# Editing a minibinder against a bacterial epimerase/dehydratase

The target was a bacterial NAD-dependent epimerase/dehydratase domain-containing protein.

Target sequence: MPVNPLSPYAVGKLVGEYYCSVFSKVFGLETVALRYFNVFGPYQNPKSQYAAAIPAFVTAVLNDTPPVVYGDGEQTRDFTFIDNVVEANLLAARAGSTHGEVVNIACAERISVNEIISLINKNLGKNVSINYQPTRRGDVKHSLADISLAGKIIGYKPIVSFKDGLAIAIEWYKNNW

Starting minibinder: MKKKLILSPFEDGDDSTILIFIVGDNVSAYRYDEDDDPTFEDILEFINKPKPKEIKYLNPFEAIYFLKELLE

This is the structural model for those sequences.
């Protein structure tokens, strides 16, 4: 399970992983389940009810509006550019025998929220300040995924770094938002 | 002949799950939307009678780039 508290939503995803295991162990089908971590990239909706951090930060800076950061901004996350997710699905398809393993698909890079916003400002040639707010319930200080099993089982390693993926996402929002 | 099932759940405010089933060179994919996680029976039906279902280019993230042209 991720570091977040267990929820009905997380239980639903876990059930799917157990189905993969059952189909493998009981029916002999090759199966593998992927877990994604903080995926971002083109087409991600910045105005969804549960807007992800990257789209919110990018669109805020584009609009010269201080992005909202809860806490001191030194919390770190493992953000995963979507091309890595595409690659993981390709690798899973081509992998040899898989037997219901559940593997993490992530960049395996920690990056602070402050550095993310600094990179966005730099990419856009701007200097928009940060609107710091008190920490919220459920905010995780640090998050980093262990991708070693994905490497072992399907040959996964990230093909697009966070920094390169962020540059692509920024350009997409600049031209399409 | 290779048979493989990949579970590709996707979270971004929209709890999509994509089942990908491969039989040799044939790839079938089915996208379940946020309130419609696949049941055991759904998966069993899909693997026994995989019907080609186009993933619509609706978010999330344009159906993971249309699964890079069906895992090409």
């Amino acid at each position: 399970m991720p570091v977040n508290p267990l929820s009905p939503y997380a239980v639903g995803k876990l059930v799917g992983e157990y189905y993969c295991s059952v189909f493998s162990k009981v029916f002999g089908l090759e199966t593998v389940a992927l877990r994604y971590f903080n995926v971002f990239g083109p087409y991600q909706n910045p105005k969804s009810q549960y807007a992800a951090a990257i789209p919110a930060f990018v669109t805020a800076v584009l609009n010269d509006t201080p992005p909202v950061v809860y806490g001191d901004g030194e919390q770190t996350r493992d953000f995963t550019f979507i091309d890595n997710v595409v690659e993981a699905n390709l690798l899973a398809a081509r992998a040899g025998s898989t037997h219901g393993e559940v593997v993490n698909i992530a960049c395996a890079e920690r990056i602070s929220v402050n550095e993310i916003i600094s990179l966005i400002n730099k990419n856009l040639g701007k200097n928009v300040s940060i609107n710091y707010q008190p920490t919220r319930r459920g905010d995780v200080k640090h998050s980093l995924a262990d991708i070693s099993l994905a490497g072992k089982i399907i040959g996964y390693k990230p093909i697009v770094s966070f920094k390169d993926g962020l540059a692509i996402a920024i350009e997409w929002y600049k031209n399409n938002w | 002949m290779k048979k493989k099932l990949i579970l590709s759940p996707f979270e971004d405010g929209d709890d999509s799950t994509i089942l990908i089933f491969i039989v040799g060179d044939n790839v079938s994919a089915y996208r379940y939307d946020e309130d419609d996680d696949p049941t055991f029976e759904d998966i069993l039906e899909f693997i026994n009678k995989p019907k080609p279902k186009e993933i619509k280019y609706l978010n999330p993230f344009e159906a993971i780039y249309f699964l890079k042209e069906l895992l090409e």

All structures and binding effects here were computed, so they are plausible estimates rather than measurements.

## The binder's strands

The first variant changed binder leucine 5 to glutamine and isoleucine 6 to arginine, and ranked far lower than its parent, the starting design. Leu5 had rested against target Leu29 and Thr31, and Ile6 among target Val32, Leu34, Ala92 and Ala93. The variant could not be placed reliably, perhaps because polar side chains suit these greasy surfaces poorly.

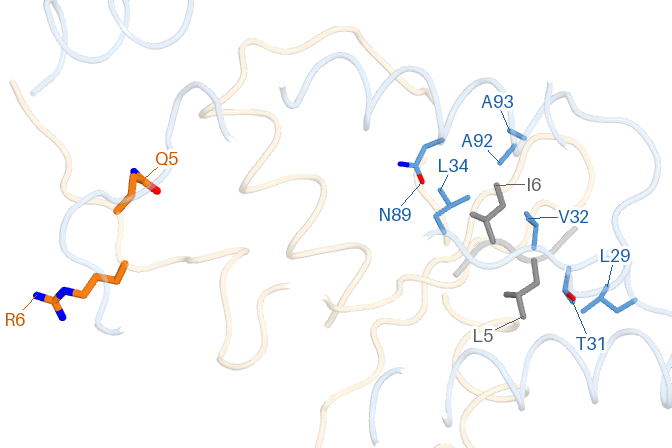
Leucine 5 to glutamine and isoleucine 6 to arginine on the parent's pose, with old side chains gray, new ones orange and target residues, including Leu29 and Val32, blue. In every panel, a dashed line is a polar contact in that particular model; the text counts only contacts that most of the models share.

Changing lysine 3 to valine, lysine 4 to leucine, leucine 7 to histidine and glutamate 11 to isoleucine was predicted to weaken binding greatly. The binder shifted, and Val3 took up the backbone hydrogen bonds that Leu5 had made to target Glu30 and Val32. Position 7 left target Gly16 and Cys20 for Lys13, Glu17 and Arg35. The altered hydrophobic pattern may have encouraged the strand to slide.

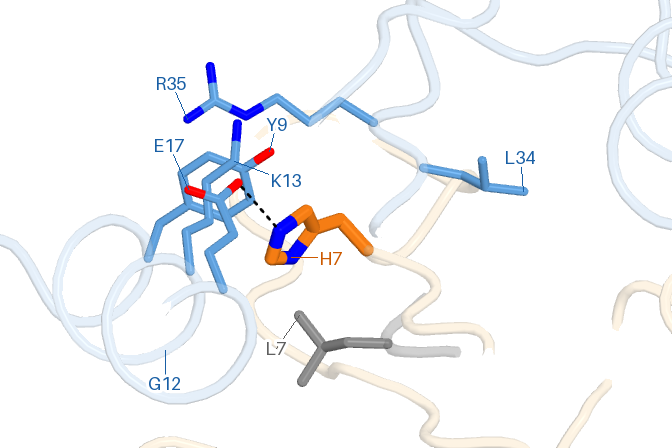
Leucine 7 to histidine near target Lys13, Glu17 and Arg35, with the parent overlaid on the new pose.

With lysine 3 to alanine and isoleucine 22 to glutamate, the design ranked far lower. Lys3 had only grazed the target, while Ile22 had leaned on target Ala93, where a charge may be costly to bury. No dependable pose emerged to support that idea.

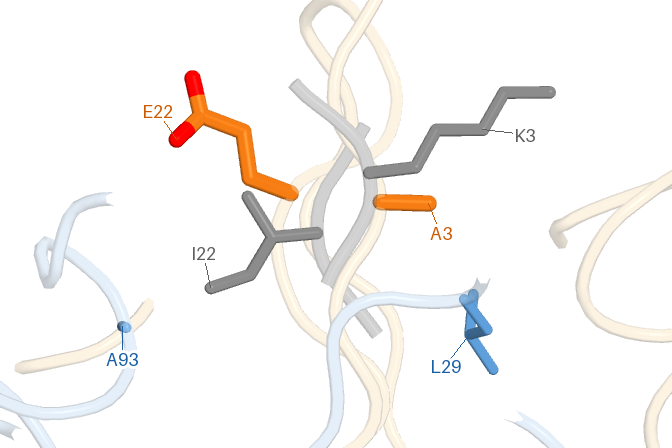
Lysine 3 to alanine and isoleucine 22 to glutamate, with target Leu29 and Ala93.

The next variant combined lysine 3 to proline, leucine 5 to isoleucine, isoleucine 20 to valine and glutamate 62 to serine, and the modelled interaction got much weaker. Its placement was uncertain. Proline, which lacks a backbone NH, might have disturbed the strand near Leu5's pairing with target Glu30 and Val32.

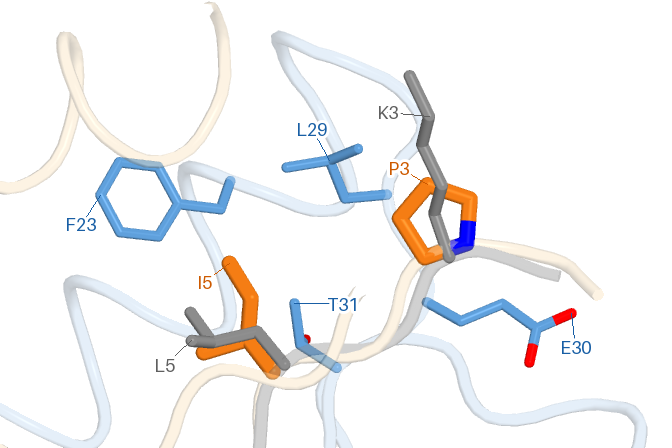
Leucine 5 to isoleucine and lysine 3 to proline, with target Phe23, Leu29, Glu30 and Thr31.

## The binder's helix, tail and strands

Aspartate 15 to glutamine, isoleucine 43 to glutamate, asparagine 59 to leucine and phenylalanine 61 to tyrosine together ranked far lower. In the parent, Ile43 on the helix met target Tyr19 and Phe23, and Phe61 in the tail nestled among target Val39, Phe40, Gln44 and Ile82. Added polarity could have hurt either patch, though the variant gave no trustworthy pose.

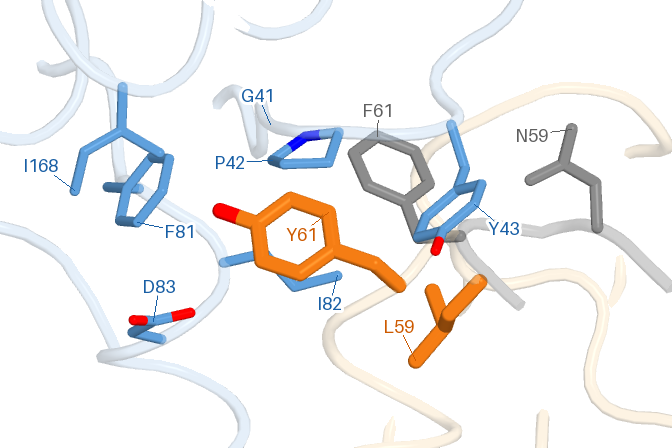
Phenylalanine 61 to tyrosine and asparagine 59 to leucine on the parent's pose, near target Tyr43 and Ile82.

Changing glutamate 11 to tyrosine, isoleucine 22 to tryptophan, threonine 39 to leucine and phenylalanine 61 to histidine sharply weakened predicted binding. Trp22 still reached target Ala93, and Tyr11 and Leu39 found target Tyr36 and Tyr19, respectively. His61, however, kept none of the phenylalanine's contacts, and binder Thr17 and Asp37 lost their bonds to target Lys13. Those losses probably outweighed the gains.

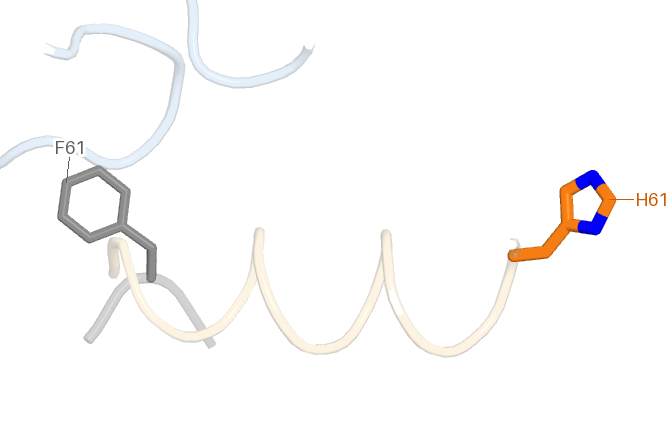
Phenylalanine 61 to histidine, with the parent overlaid on the new pose and no target residue near enough to draw.

A variant carrying serine 8 to alanine and glutamate 62 to lysine ranked higher and became the parent. Position 8 gave up hydrogen bonds to target Tyr36 and Asn89, and its methyl group settled against target Leu34 and Tyr36. Binder Pro9 gained a backbone hydrogen bond to Tyr36, while position 62 stayed against target Tyr43. Longer strand pairing may explain the gain, but neither edit was tested alone.

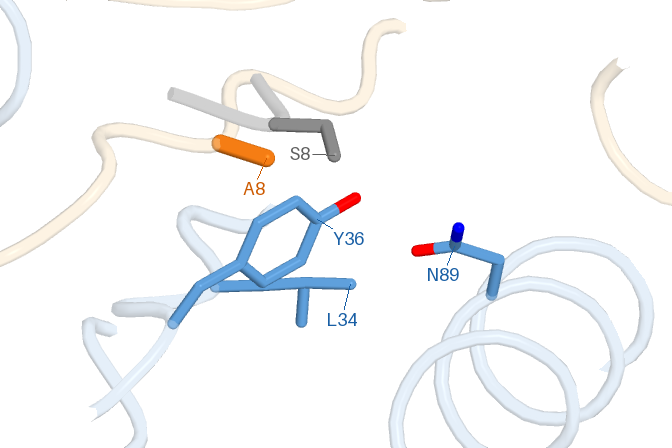
Serine 8 to alanine, with target Leu34, Tyr36 and Asn89.

After isoleucine 6 to phenylalanine and glutamate 72 to isoleucine, the modelled interaction became far weaker. Phe6 kept target Leu34 but lost Val32, Ala92 and Ala93, suggesting that a ring fitted this recess badly. Ile72 found no lasting partner.

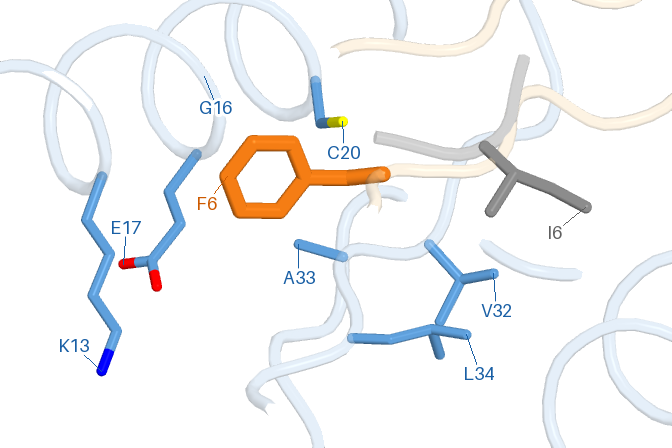
Isoleucine 6 to phenylalanine, with target Val32, Ala33 and Leu34.

## The binder's loops and tail

Aspartate 12 to threonine, proline 38 to methionine, threonine 39 to tyrosine and tyrosine 65 to methionine ranked far below the parent. Asp12 had hydrogen-bonded to the backbone of target Asn38, and Tyr65 had lain against target Tyr43, Ile82 and Val86. Without a reliable pose, the cause remained open.

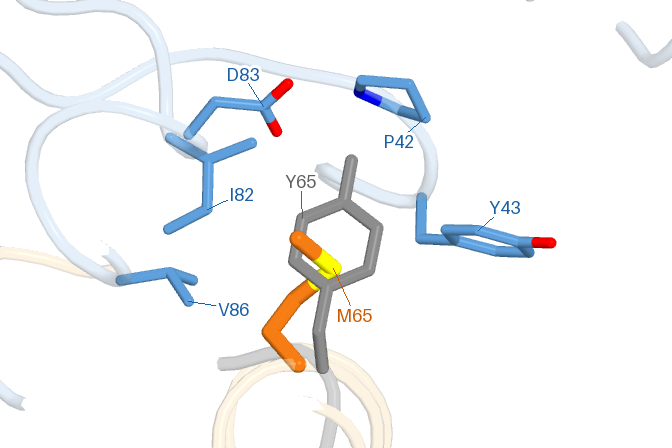
Tyrosine 65 to methionine, with target Tyr43, Ile82 and Val86.

Pairing lysine 2 to methionine with tyrosine 65 to lysine was predicted to weaken binding. Position 2 lost its hydrogen bond to the backbone of target Ala93. Lys65 formed a salt bridge with target Asp83, which apparently did not make up for the lost contacts, including the ring's broad packing.

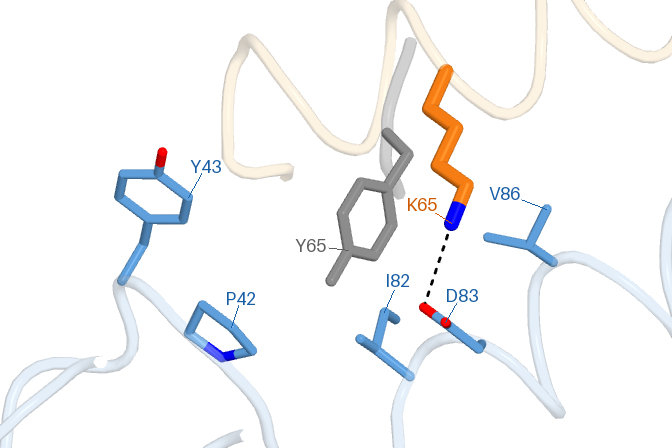
Tyrosine 65 to lysine, with target Tyr43, Ile82, Asp83 and Val86.

The variant with aspartate 37 to tyrosine and lysine 68 to aspartate ranked much lower. Position 37 still touched target Gly12, but position 68 let go of target Val86 and Leu90. Lysine's long hydrocarbon stem can cover such residues, whereas aspartate was probably too short and polar.

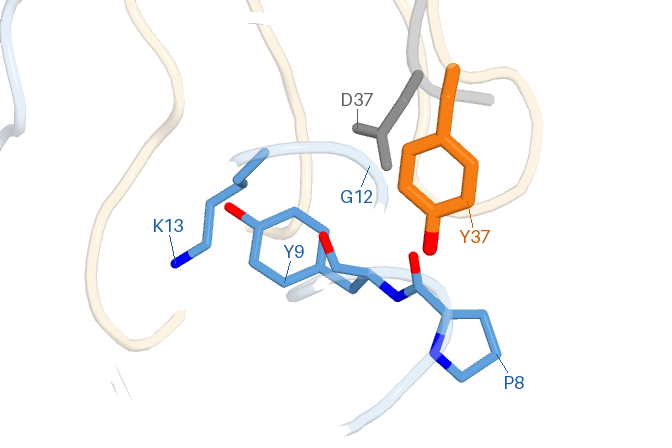
Aspartate 37 to tyrosine, with target Tyr9, Gly12 and Lys13.

Lysine 3 to arginine, phenylalanine 10 to alanine, phenylalanine 61 to histidine and leucine 67 to aspartate made the modelled interaction far weaker. Ala10 no longer reached target Tyr36, and binder Pro9 lost its backbone bond there. His61 left the pocket around target Val39 and Ile82 and met only Tyr43. Both phenyl rings may have served as anchors.

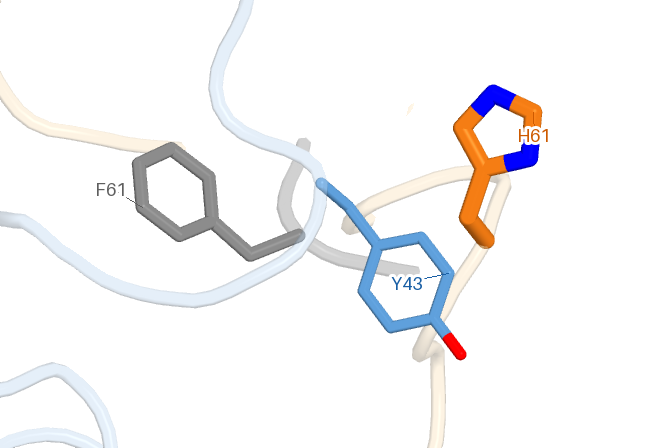
Phenylalanine 61 to histidine beside target Tyr43, with the parent overlaid on the new pose.

## The paired strand and its surroundings

With lysine 4 to arginine, leucine 5 to lysine, aspartate 14 to arginine and phenylalanine 61 to isoleucine, the design ranked far lower. No convincing complex was predicted. Putting a charge where Leu5 had met target Leu29 was one plausible cause, and removing the Phe61 ring was another.

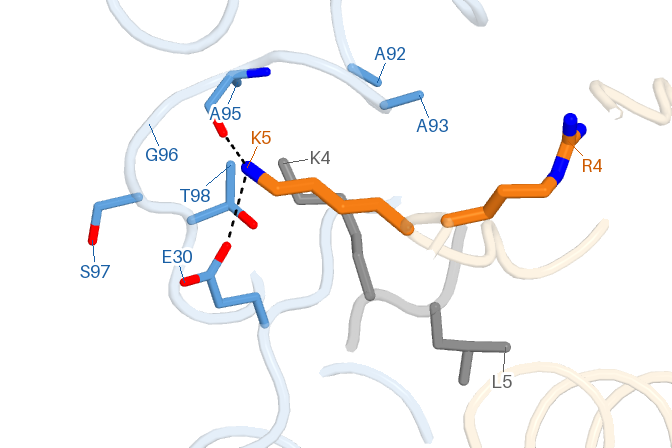
Leucine 5 to lysine and lysine 4 to arginine, with target Glu30, Ala92 and Ala95.

Leucine 5 to isoleucine, phenylalanine 10 to leucine, aspartate 12 to serine and isoleucine 64 to valine were predicted to weaken binding greatly. Ile5 preserved its backbone pairing, but positions 9, 10 and 64 all lost interactions with target Tyr36, and Ser12 released target Asn38. Several modest losses may have added up.

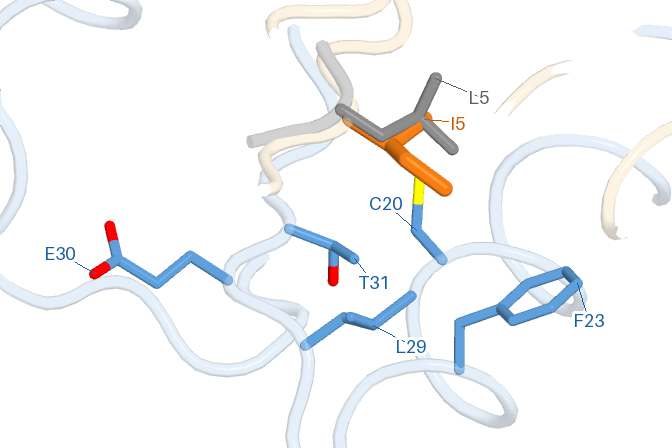
Leucine 5 to isoleucine, with target Phe23, Leu29 and Thr31.

Changing lysine 2 to aspartate and leucine 44 to isoleucine left the ranking essentially unchanged, and the parent was kept. Ile44 covered target Phe23 as leucine had. Position 2 again lost its bond to target Ala93, hinting that the earlier drop with Met2 and Lys65 owed more to losing Tyr65.

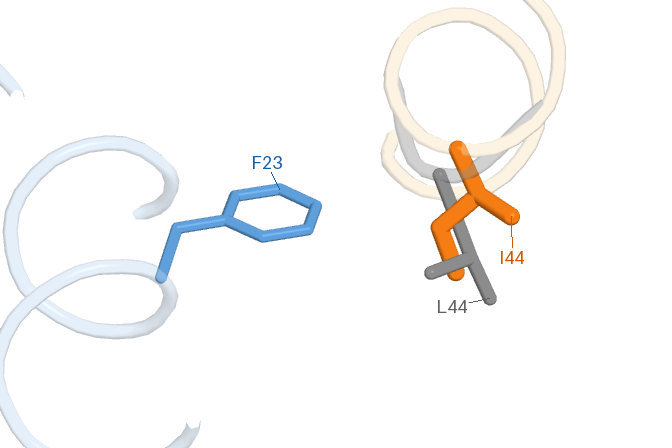
Leucine 44 to isoleucine beside target Phe23.

Proline 9 to glutamine, glutamate 11 to isoleucine, phenylalanine 21 to tyrosine and glutamate 34 to proline strengthened the modelled interaction, and this variant became the parent. Gln9, with the backbone NH that proline lacks, paired with target Leu34 as well as Tyr36, and also hydrogen-bonded to target Glu17 and the Lys13 backbone. Ile11 removed a negative charge near Glu17 and extended the pairing to target Asn38. Tyr21 and Pro34 only brushed the target, so the edits at 9 and 11 seem the likelier contributors, though none was isolated and Ile11 had also appeared in the variant whose strand slid.

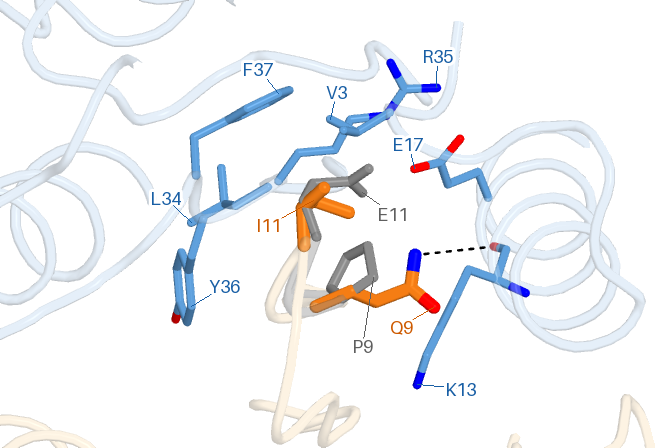
Glutamate 11 to isoleucine and proline 9 to glutamine, with target Lys13, Glu17, Leu34 and Tyr36.

Aspartate 15 to asparagine with leucine 58 to serine ranked about level with the parent and was not carried forward. Asn15 lost contact with target Tyr9 but kept the hydrogen bond from its backbone to target Lys13. Position 58 had no consistent partner before or after.

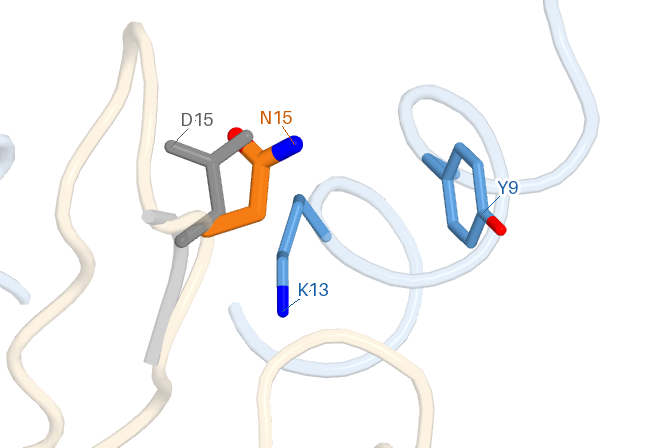
Aspartate 15 to asparagine, with target Tyr9 and Lys13.

## The whole interface

The best design ranked far higher than the start and had a confidently predicted interface. It carried serine 8 to alanine, proline 9 to glutamine, glutamate 11 to isoleucine, phenylalanine 21 to tyrosine, glutamate 34 to proline and glutamate 62 to lysine.

Final sequence: MKKKLILAQFIDGDDSTILIYIVGDNVSAYRYDPDDDPTFEDILEFINKPKPKEIKYLNPFKAIYFLKELLE

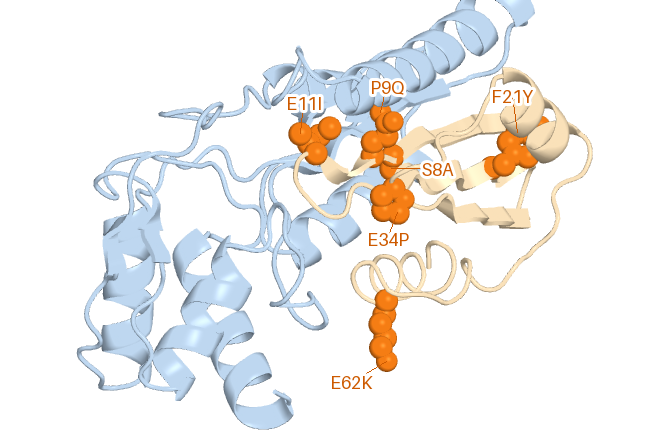
The final complex, with the target pale blue, the binder pale orange and side chains that differ from the start as orange spheres.

The predictions favored a binder strand paired along target Glu30 to Asn38. Because edits came in groups, individual preferences are inferences. The strand did best with aliphatic Leu5, Ile6 and Leu7, a small Ala8, a hydrogen-bonding Gln9, an aromatic Phe10 against target Tyr36 and an uncharged Ile11.

Hydrophobic patches supported it. Binder Phe40, Ile43, Leu44 and Ile47 gathered around target Phe23, with isoleucine tolerated at 44. In the tail, Phe61, Ile64, Tyr65 and Lys68 covered the surface around target Val39, Tyr43, Ile82 and Val86.

The predictions disfavored variants that put polar residues at binder positions 5 to 7, a ring at 6 or an acid at 22, 43 or 68, as well as those that replaced Phe10, Phe61 or Tyr65. Positions 2, 15 and 58 appeared more forgiving.